The target is the Copper(I)-binding protein from Betaproteobacteria, and the binder is a 66-residue minibinder.

Target sequence: MIRAHFRHCVIIALLAATIPTAQAAEPTTVTVHDAWARATPPGIRVGGGYVTVANTGKQADRLVGASSPLAEKAEIHISETVDGMARMRHLKDGVKIPAGKEVILAPGGIHLMFLGLKQAIVKDEVVPVTLQFERAGEIDVQLRAAQIGSLKAPASTEDATHAH

Starting binder sequence: EEEEEEYEVIFRMFELMDLMAQNPSDEEILRAFIEIFKKYPDSENAGEIKSLGKFILKLMRERKRR

This is the structural model for those sequences.
């Protein structure tokens, strides 16, 4: 009697109407692509990382954090130009990824900032990064290091180089 | 307080590296670097600022060889 006094009253009305038994949110359809970093000059302990985040799901998500074993800290920042001067600020609340949209992290905009790099980022090496999403949870990505001064991800040109 | 200045120094160096990616003139790079060097004379990042300066000079020598 105790086990079922309210659940059975609702269930007597109809199971299909009142309790979704398998409702877990669908695994998020957040995917990450065009993941890259810039190589760093010697002796520099700050680096940048860039990704494109696609959300093909029906609910918004939020990129709320990042980490890498190669850095003491990773943060999400935005670059802005105010009165001809560059300004960066920490996006403490992360970046919203609207349902059905892509958000691009790129030079001159939103980016990952690696603070306290434990080693230089070297062209063609990989920077392992864990991205923290509010709904999707952790997504591991590998940022391929482009040359110093790159504005774009390393392209398929490296696949042609492998043909050597 | 000191942590805020050190954080600011790191941001300014990052921004200079972004500027360098945009194919600026040597004068633009040097002017931006000198601003960092002069503004933060007592930074705990002084060694890192010096390393960036050495890299800038190396880059400029490579440009002149062309």
């Amino acid at each position: 009697m105790i086990r079922a006094h309210f659940r059975h009253c609702v269930i007597i009305a109809l199971l299909a109407a009142t309790i979704p038994t398998a409702q877990a949110a669908e695994p998020t359809t957040v995917t990450v692509h065009d993941a890259w970093a810039r190589a760093t000059p010697p002796g520099i302990r700050v680096g940048g990382g860039y990704v494109t985040v696609a959300n093909t799901g029906k609910q918004a998500d939020r990129l709320v954090g990042a980490s890498s074993p190669l850095a003491e800290k990773a943060e999400i920042h935005i670059s802005e130009t105010v009165d001809g001067m560059a300004r960066m600020r920490h996006l403490k609340d992360g970046v919203k990824i609207p349902a059905g949209k892509e958000v691009i992290l790129a030079p001159g905009g939103i980016h990952l900032m690696f603070l306290g790099l434990k080693q230089a980022i070297v062209k063609d090496e990989v920077v392992p990064v864990t991205l923290q999403f509010e709904r999707a949870g952790e997504i591991d990505v590998q940022l391929r290091a482009a040359q110093i001064g790159s504005l774009k991800a390393p392209a398929s040109t490296e696949d042609a180089t492998h043909a050597h | 307080e000191e942590e805020e200045e050190e954080y600011e120094v790191i941001f300014r160096m990052f921004e200079l590296m972004d500027l360098m990616a945009q194919n600026p003139s040597d004068e633009e790079i040097l002017r931006a670097f000198i601003e960092i060097f002069k503004k933060y004379p007592d930074s705990e990042n002084a060694g890192e600022i010096k390393s960036l300066g050495k890299f800038i000079l190396k880059l400029m020598r490579e440009r002149k060889r062309r």

Nothing here was measured in a laboratory: the structures are computed models, and each mutation's effect was judged from how the predicted interface fared.

The first step combined three mutations in the binder: Y7D and E15Q on helix 1, and E48H on helix 3. Together they were predicted to diminish binding greatly. Y7 had hydrogen-bonded to the target's E75 and packed against its L115; D7 held neither contact, plausibly because two acidic side chains repel. Q15 still packed on the target's M88 but lost E15's hydrogen bond to that residue's backbone. H48 swapped a hydrogen bond to the backbone of R45 for one to the backbone of G43, and no longer packed on I44. The three effects cannot be separated, and the starting design stayed the current lead.

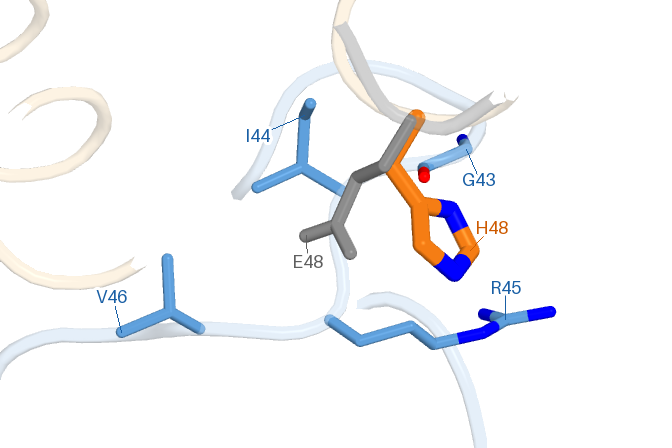
E48H on the binder, with the old side chain in gray, the new one in orange and the target's G43, I44, R45 and V46 in blue. Here and below, any dashes link polar atoms that lie close in one sampled model; the text goes by what most predictions agree on, which may be fewer bonds.

Next came F11L, F14I and E48D, made together on the same starting design. This trio, too, was predicted to diminish binding greatly. F14 had been surrounded by the target's V46, G47, G48, M88, H111 and M113, whereas I14 kept only M113. L11 moved from H77, M88 and M113 to A86, R87 and M88. D48 preserved the contacts of E48, but the whole binder shifted, and E15 lost its hold on M88. A likely reason is that the smaller aliphatic side chains filled the space of two aromatic rings poorly. The current lead was unchanged.

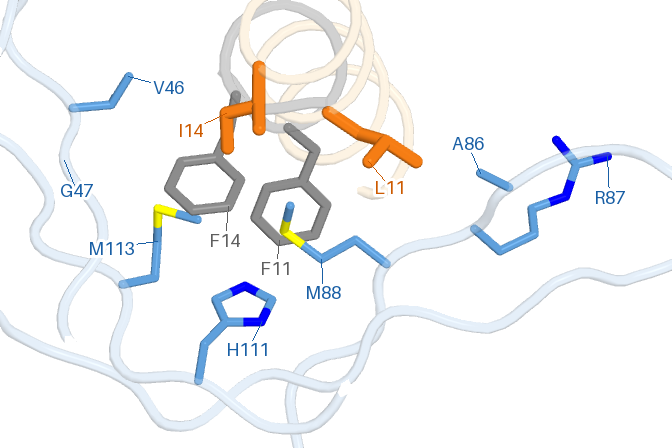
F14I and F11L on the binder, with the target's V46, G47, A86, R87, M88, H111 and M113.

The third step joined Y7L, F11Y and R12E, all on helix 1. Binding was predicted to stay about the same, so the starting design was kept. L7 gave up the contacts of Y7 with the target's E75 and L115. Y11, however, picked up both of them while still packing on H77, M88 and M113. Position 12 had no lasting contact before or after. The new tyrosine may have made up for the one that was lost, since its hydroxyl can hydrogen-bond to an acid just as Y7's did.

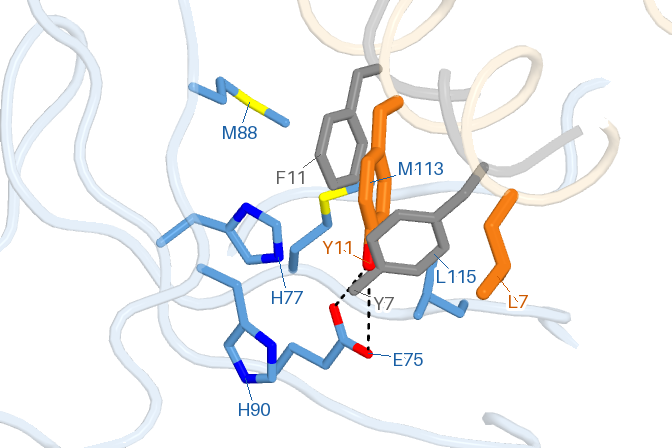
F11Y and Y7L on the binder, with the target's E75, H77, M88, H90, M113 and L115.

M17E and S51V were then introduced as a pair. The prediction was that they would diminish binding greatly, and neither was carried forward. In the current lead, M17 packed on the target's P41 and I44, while S51 made only light contact with P42 and G43. The model did not settle on a reliable placement for the variant, so its new contacts cannot be read. Putting a charged glutamate beside nonpolar P41 and I44 is a plausible cause, though S51V was not tested apart from it.

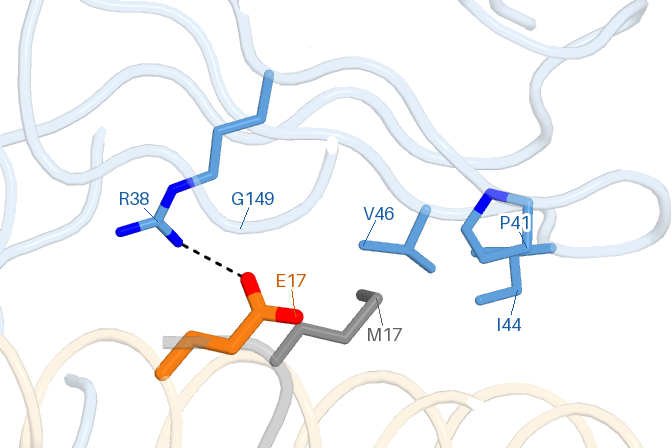
M17E on the binder, with the target's R38, P41, I44, V46 and G149.

Another step changed three helix 3 residues at once: E48A, L52S and F55E. They were predicted to diminish binding greatly, leaving the current lead in place. Before the change, E48 packed on the target's I44 and R45 and hydrogen-bonded to the backbone of R45, L52 packed on I44, and F55 packed on P41 and I148. The variant again had no trustworthy docked arrangement. Much nonpolar surface was removed at once, which probably weakened this side of the interface, but the share of each mutation is unknown.

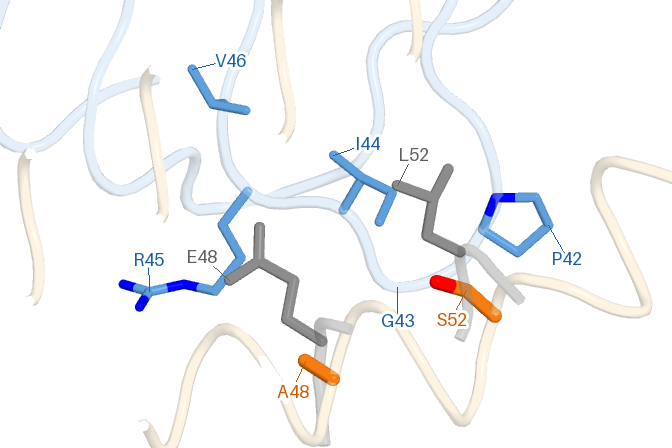
E48A and L52S on the binder, with the variant laid onto the earlier design's pose, beside the target's P42, G43, I44, R45 and V46.

I10M, A21E and F55L made up the following step. As a set they were predicted to diminish binding, and the starting design remained the current lead. The result is instructive because contacts were gained: M10 reached R45 and L115 as well as V46, and E21 formed a salt bridge with the target's R38 and a hydrogen bond to the backbone of G149. L55, by contrast, kept P41 but lost I148, perhaps because it lacks the broad, flat ring of F55. More contacts did not mean a better prediction, and the trial does not show which mutation did the harm.

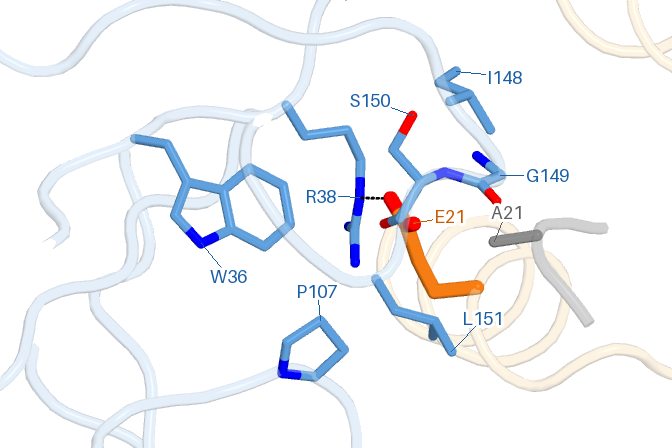
A21E on the binder, with the target's W36, R38, P107, I148, G149, S150 and L151.

Two acidic residues were replaced next, by E15T and E48L. The pair was predicted to diminish binding greatly and was set aside. E15 and E48 had each hydrogen-bonded to the target's backbone, at M88 and R45 respectively. No dependable pose emerged for the variant, so the loss can only be inferred: leucine cannot form such a bond through its side chain, and threonine is shorter than glutamate.

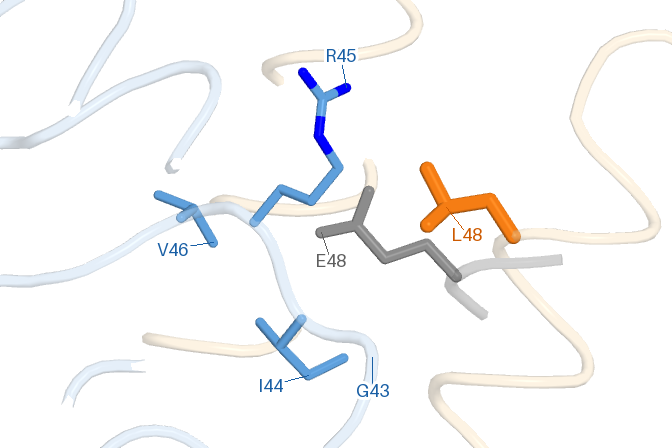
E48L on the binder, with the variant laid onto the earlier design's pose, beside the target's G43, I44, R45 and V46.

The eighth step brought together F11R, E48Q and F55Y. This combination was predicted to boost binding, and it became the current lead. Every replaced side chain kept its predecessor's contacts: R11 with the target's H77, M88 and M113; Q48 with I44, R45 and the R45 backbone; Y55 with P41 and I148. I10 also gained L115. Glutamine can hydrogen-bond as glutamate does without carrying its charge, and tyrosine retains the aromatic ring, so both were conservative swaps. Which of the three brought the gain is not known.

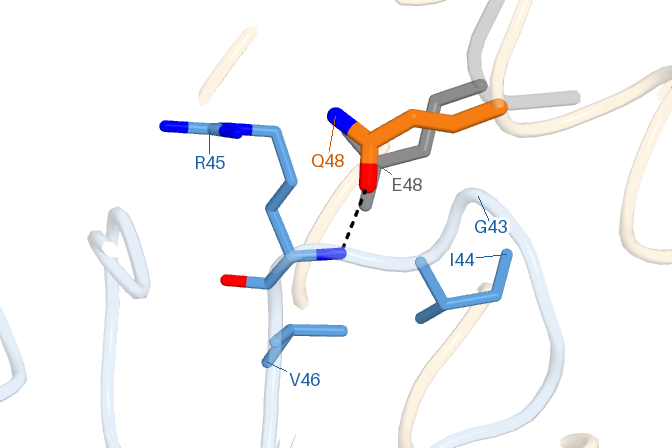
E48Q on the binder, with the target's G43, I44, R45 and V46.

From this new lead, R11D and E15D were tried together. They were predicted to diminish binding greatly, so R11 and E15 were retained. D11 hydrogen-bonded to the target's H77 but lost its packing on that residue and on M113. D15 still packed on M88, yet lost R87 and the hydrogen bond to the M88 backbone. Aspartate is shorter than either residue it replaced, which probably cost reach at both positions. Nearby, Y7 lost L115 and F14 lost V46.

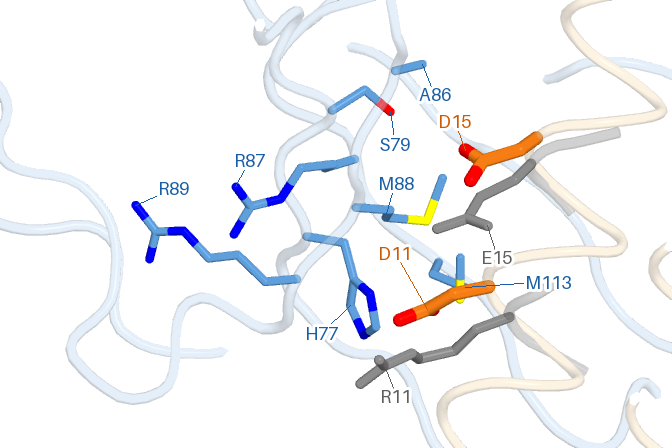
R11D and E15D on the binder, with the target's H77, S79, A86, R87, M88, R89 and M113.

F14L was tested alone, which makes it easier to interpret. It was predicted to diminish binding, and F14 stayed in the current lead. L14 still packed on the target's V46, G47, M88 and M113 but lost G48 and H111. Leucine is nonpolar too, so the likely shortfall is the size and flatness of the missing aromatic ring.

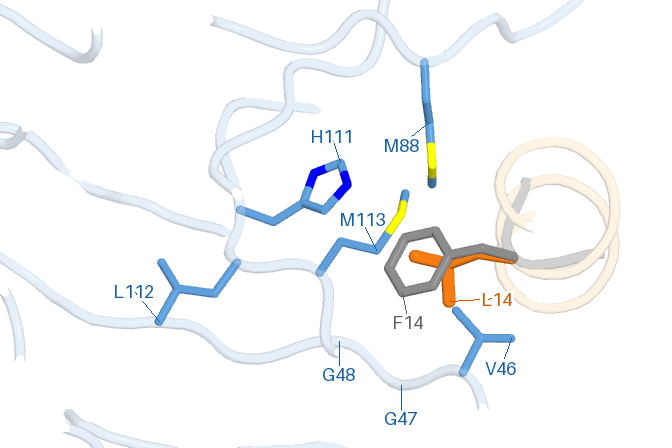
F14L on the binder, with the target's V46, G47, G48, M88, H111, L112 and M113.

E28A and E35F, both on helix 2, followed. The pair was predicted to boost binding and was carried into the current lead. Neither position had a lasting contact with the target, before or after. The contacts therefore do not explain the gain, nor can it be assigned to one mutation.

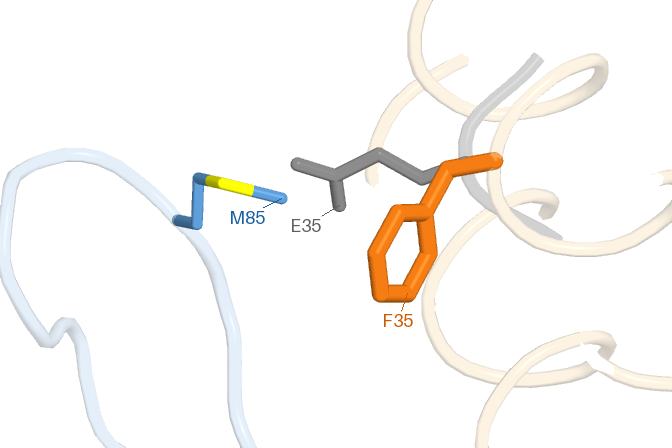
E35F on the binder, with the target's M85.

Position 14 was revisited with F14T alone. This was predicted to diminish binding greatly, and the current lead kept its phenylalanine. Of the six target residues that F14 packed against, T14 held only M88. Y7 newly packed on H77 and Q48 on I44, but these did not compensate. Threonine is small and partly polar, so it probably left a nonpolar pocket underfilled.

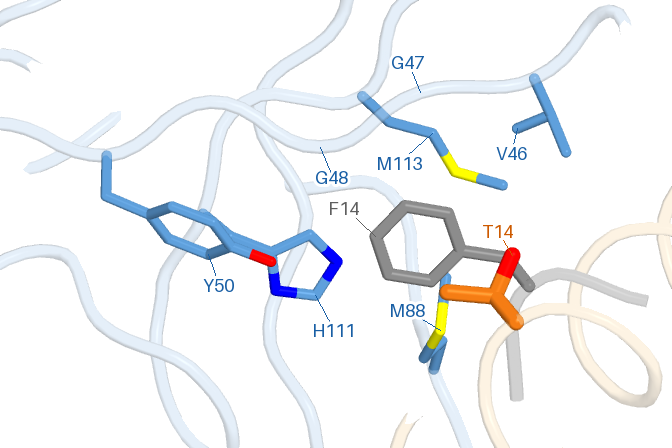
F14T on the binder, with the target's V46, G47, G48, Y50, M88, H111 and M113.

On helix 3, Y55I was tried by itself. It was predicted to diminish binding, and Y55 was retained. I55 still packed on the target's P41 but lost I148. Since isoleucine is also nonpolar, the missing aromatic ring is the probable reason.

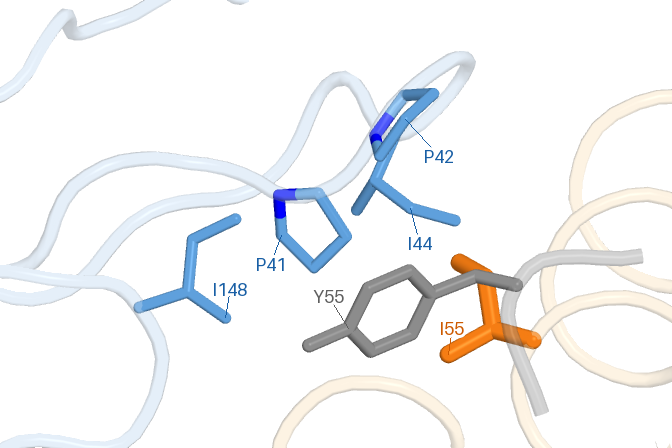
Y55I on the binder, with the target's P41, P42, I44 and I148.

The next single mutation, A21W, put the largest side chain where a very small one had been. It was predicted to diminish binding, and A21 was kept. W21 packed on the target's R38 and I148 as well as G149, the one residue A21 had touched. Contacts were gained and the prediction still fell, perhaps because so bulky a group is crowded there.

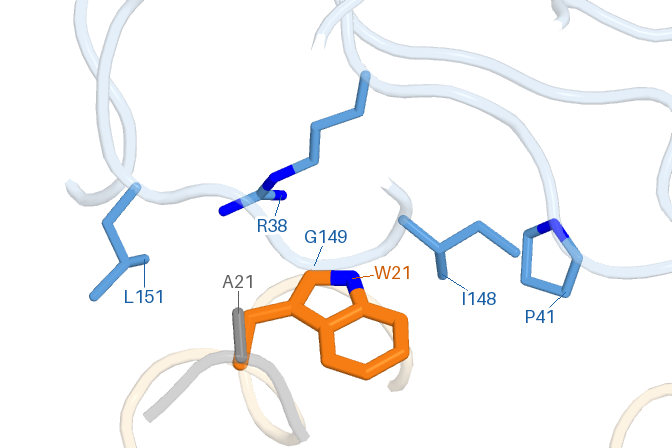
A21W on the binder, with the target's R38, P41, I148, G149 and L151.

R12D and F14T were then paired. Binding was predicted to diminish greatly, and the current lead stood. R12 lay near the target's R87, a like charge, so an aspartate there might have seemed favorable. The model gave no reliable pose, however, and F14T had already done great harm alone. Loss of the aromatic ring is thus a sufficient explanation, and the effect of R12D remains unknown.

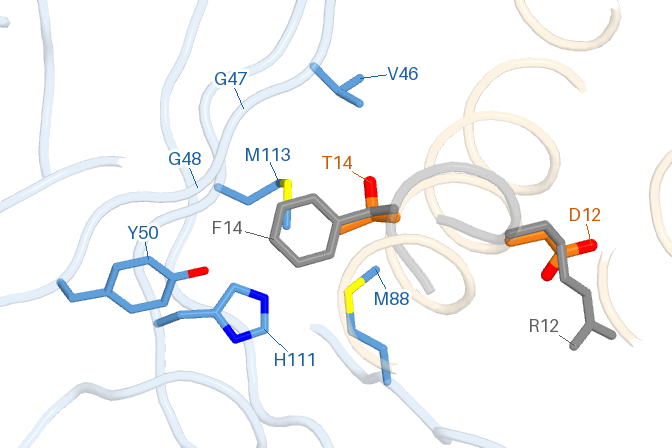
F14T and R12D on the binder, with the target's V46, G47, G48, Y50, M88, H111 and M113.

R11V was made alone. It was predicted to boost binding and entered the current lead. R11 had packed on the target's H77 and M88; V11 touched these and M113 only lightly. The contacts do not show an obvious gain, though an uncharged, nonpolar side chain may simply suit the neighboring methionines better.

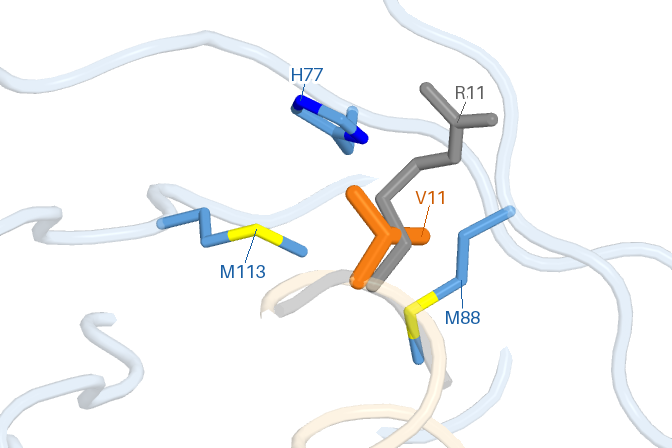
R11V on the binder, with the target's H77, M88 and M113.

F14Y kept the aromatic ring and added a hydroxyl. Binding was predicted to stay about the same, and F14 was retained. Y14 gained a hydrogen bond to the target's Y50 but lost its packing on H111, while R12 came to pack on R87. The new polar contact and the lost packing may roughly have balanced.

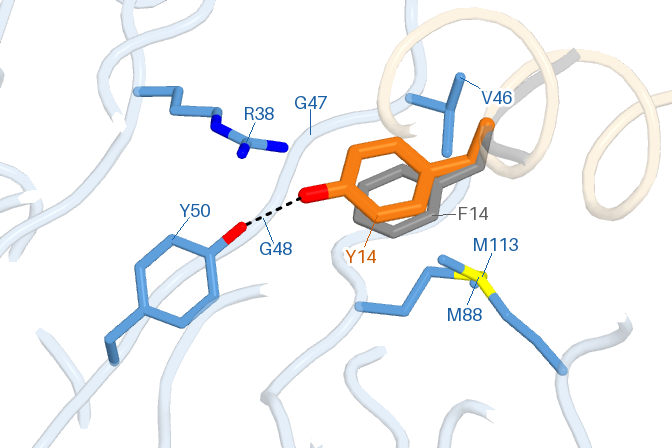
F14Y on the binder, with the target's R38, V46, G47, G48, Y50, M88 and M113.

M17L exchanged one nonpolar side chain for another. It, too, was predicted to leave binding about the same, so M17 stayed. L17 packed on the target's P41 but no longer on I44. The similar size and character of the two residues may explain the small effect.

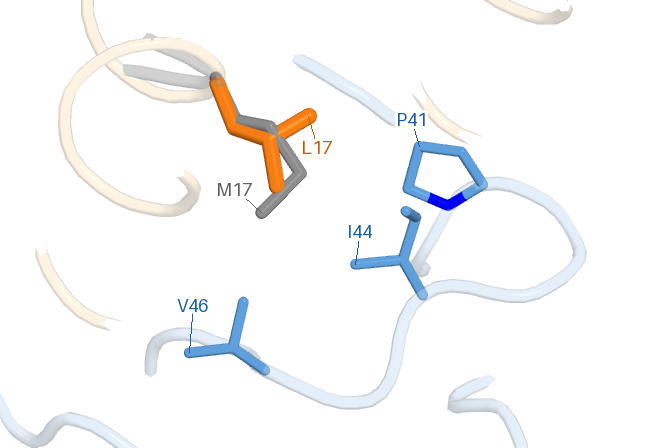
M17L on the binder, with the target's P41, I44 and V46.

E15W replaced an acid with a large aromatic residue. It was predicted to diminish binding, and E15 was kept. W15 packed on the target's A86 and M88 but lost R87 and the hydrogen bond to the M88 backbone. V11 gained firmer packing on H77 and M113, and D18 a hydrogen bond to the backbone of G108, yet these did not make up the difference. Tryptophan lacks the negative charge that suits a place beside R87.

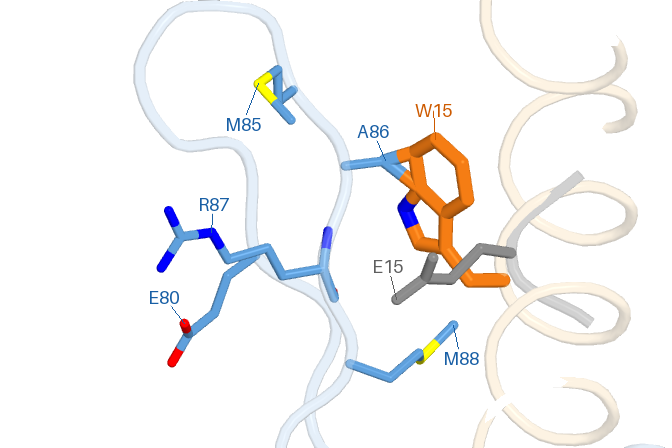
E15W on the binder, with the target's E80, M85, A86, R87 and M88.

The overall best design was therefore the lead that R11V had produced, predicted to bind far better than the starting one. It carries F11V, E28A, E35F, E48Q and F55Y.

Final binder sequence: EEEEEEYEVIVRMFELMDLMAQNPSDEAILRAFIFIFKKYPDSENAGQIKSLGKYILKLMRERKRR

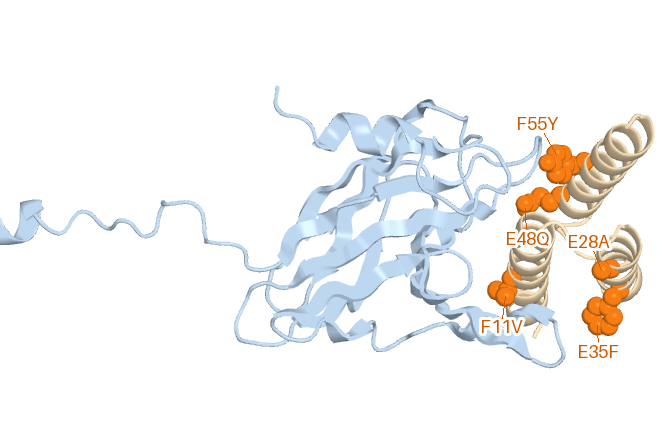
The whole final complex, with the target in pale blue, the binder in pale orange and the side chains that differ from the start as orange spheres.

For this target, the predictions favor a binder whose helix 1 carries most of the interface, with helix 3 supporting it. The clearest need is an aromatic ring at position 14, against the target's V46, G47, G48, M88 and M113: phenylalanine and tyrosine served about equally, leucine was worse and threonine far worse. Position 55 also favors an aromatic ring, which reaches both P41 and I148. Position 17 should be nonpolar, as methionine or leucine; glutamate failed there, though alongside another mutation.

At position 15, glutamate is favored for its hydrogen bond to the M88 backbone and its place near R87. Glutamine at 48 kept a similar bond to the R45 backbone, but its own benefit was never isolated. Position 11 accepts varied side chains, with valine the best supported; aspartate there failed only in company. Position 21 should stay small, since tryptophan was worse despite extra contacts. Tyrosine at 7 is a sensible choice for meeting E75 and L115, although leucine was tolerated when Y11 took over those contacts. Above all, avoid shrinking the ring at 14, and do not count added contacts as a gain in themselves.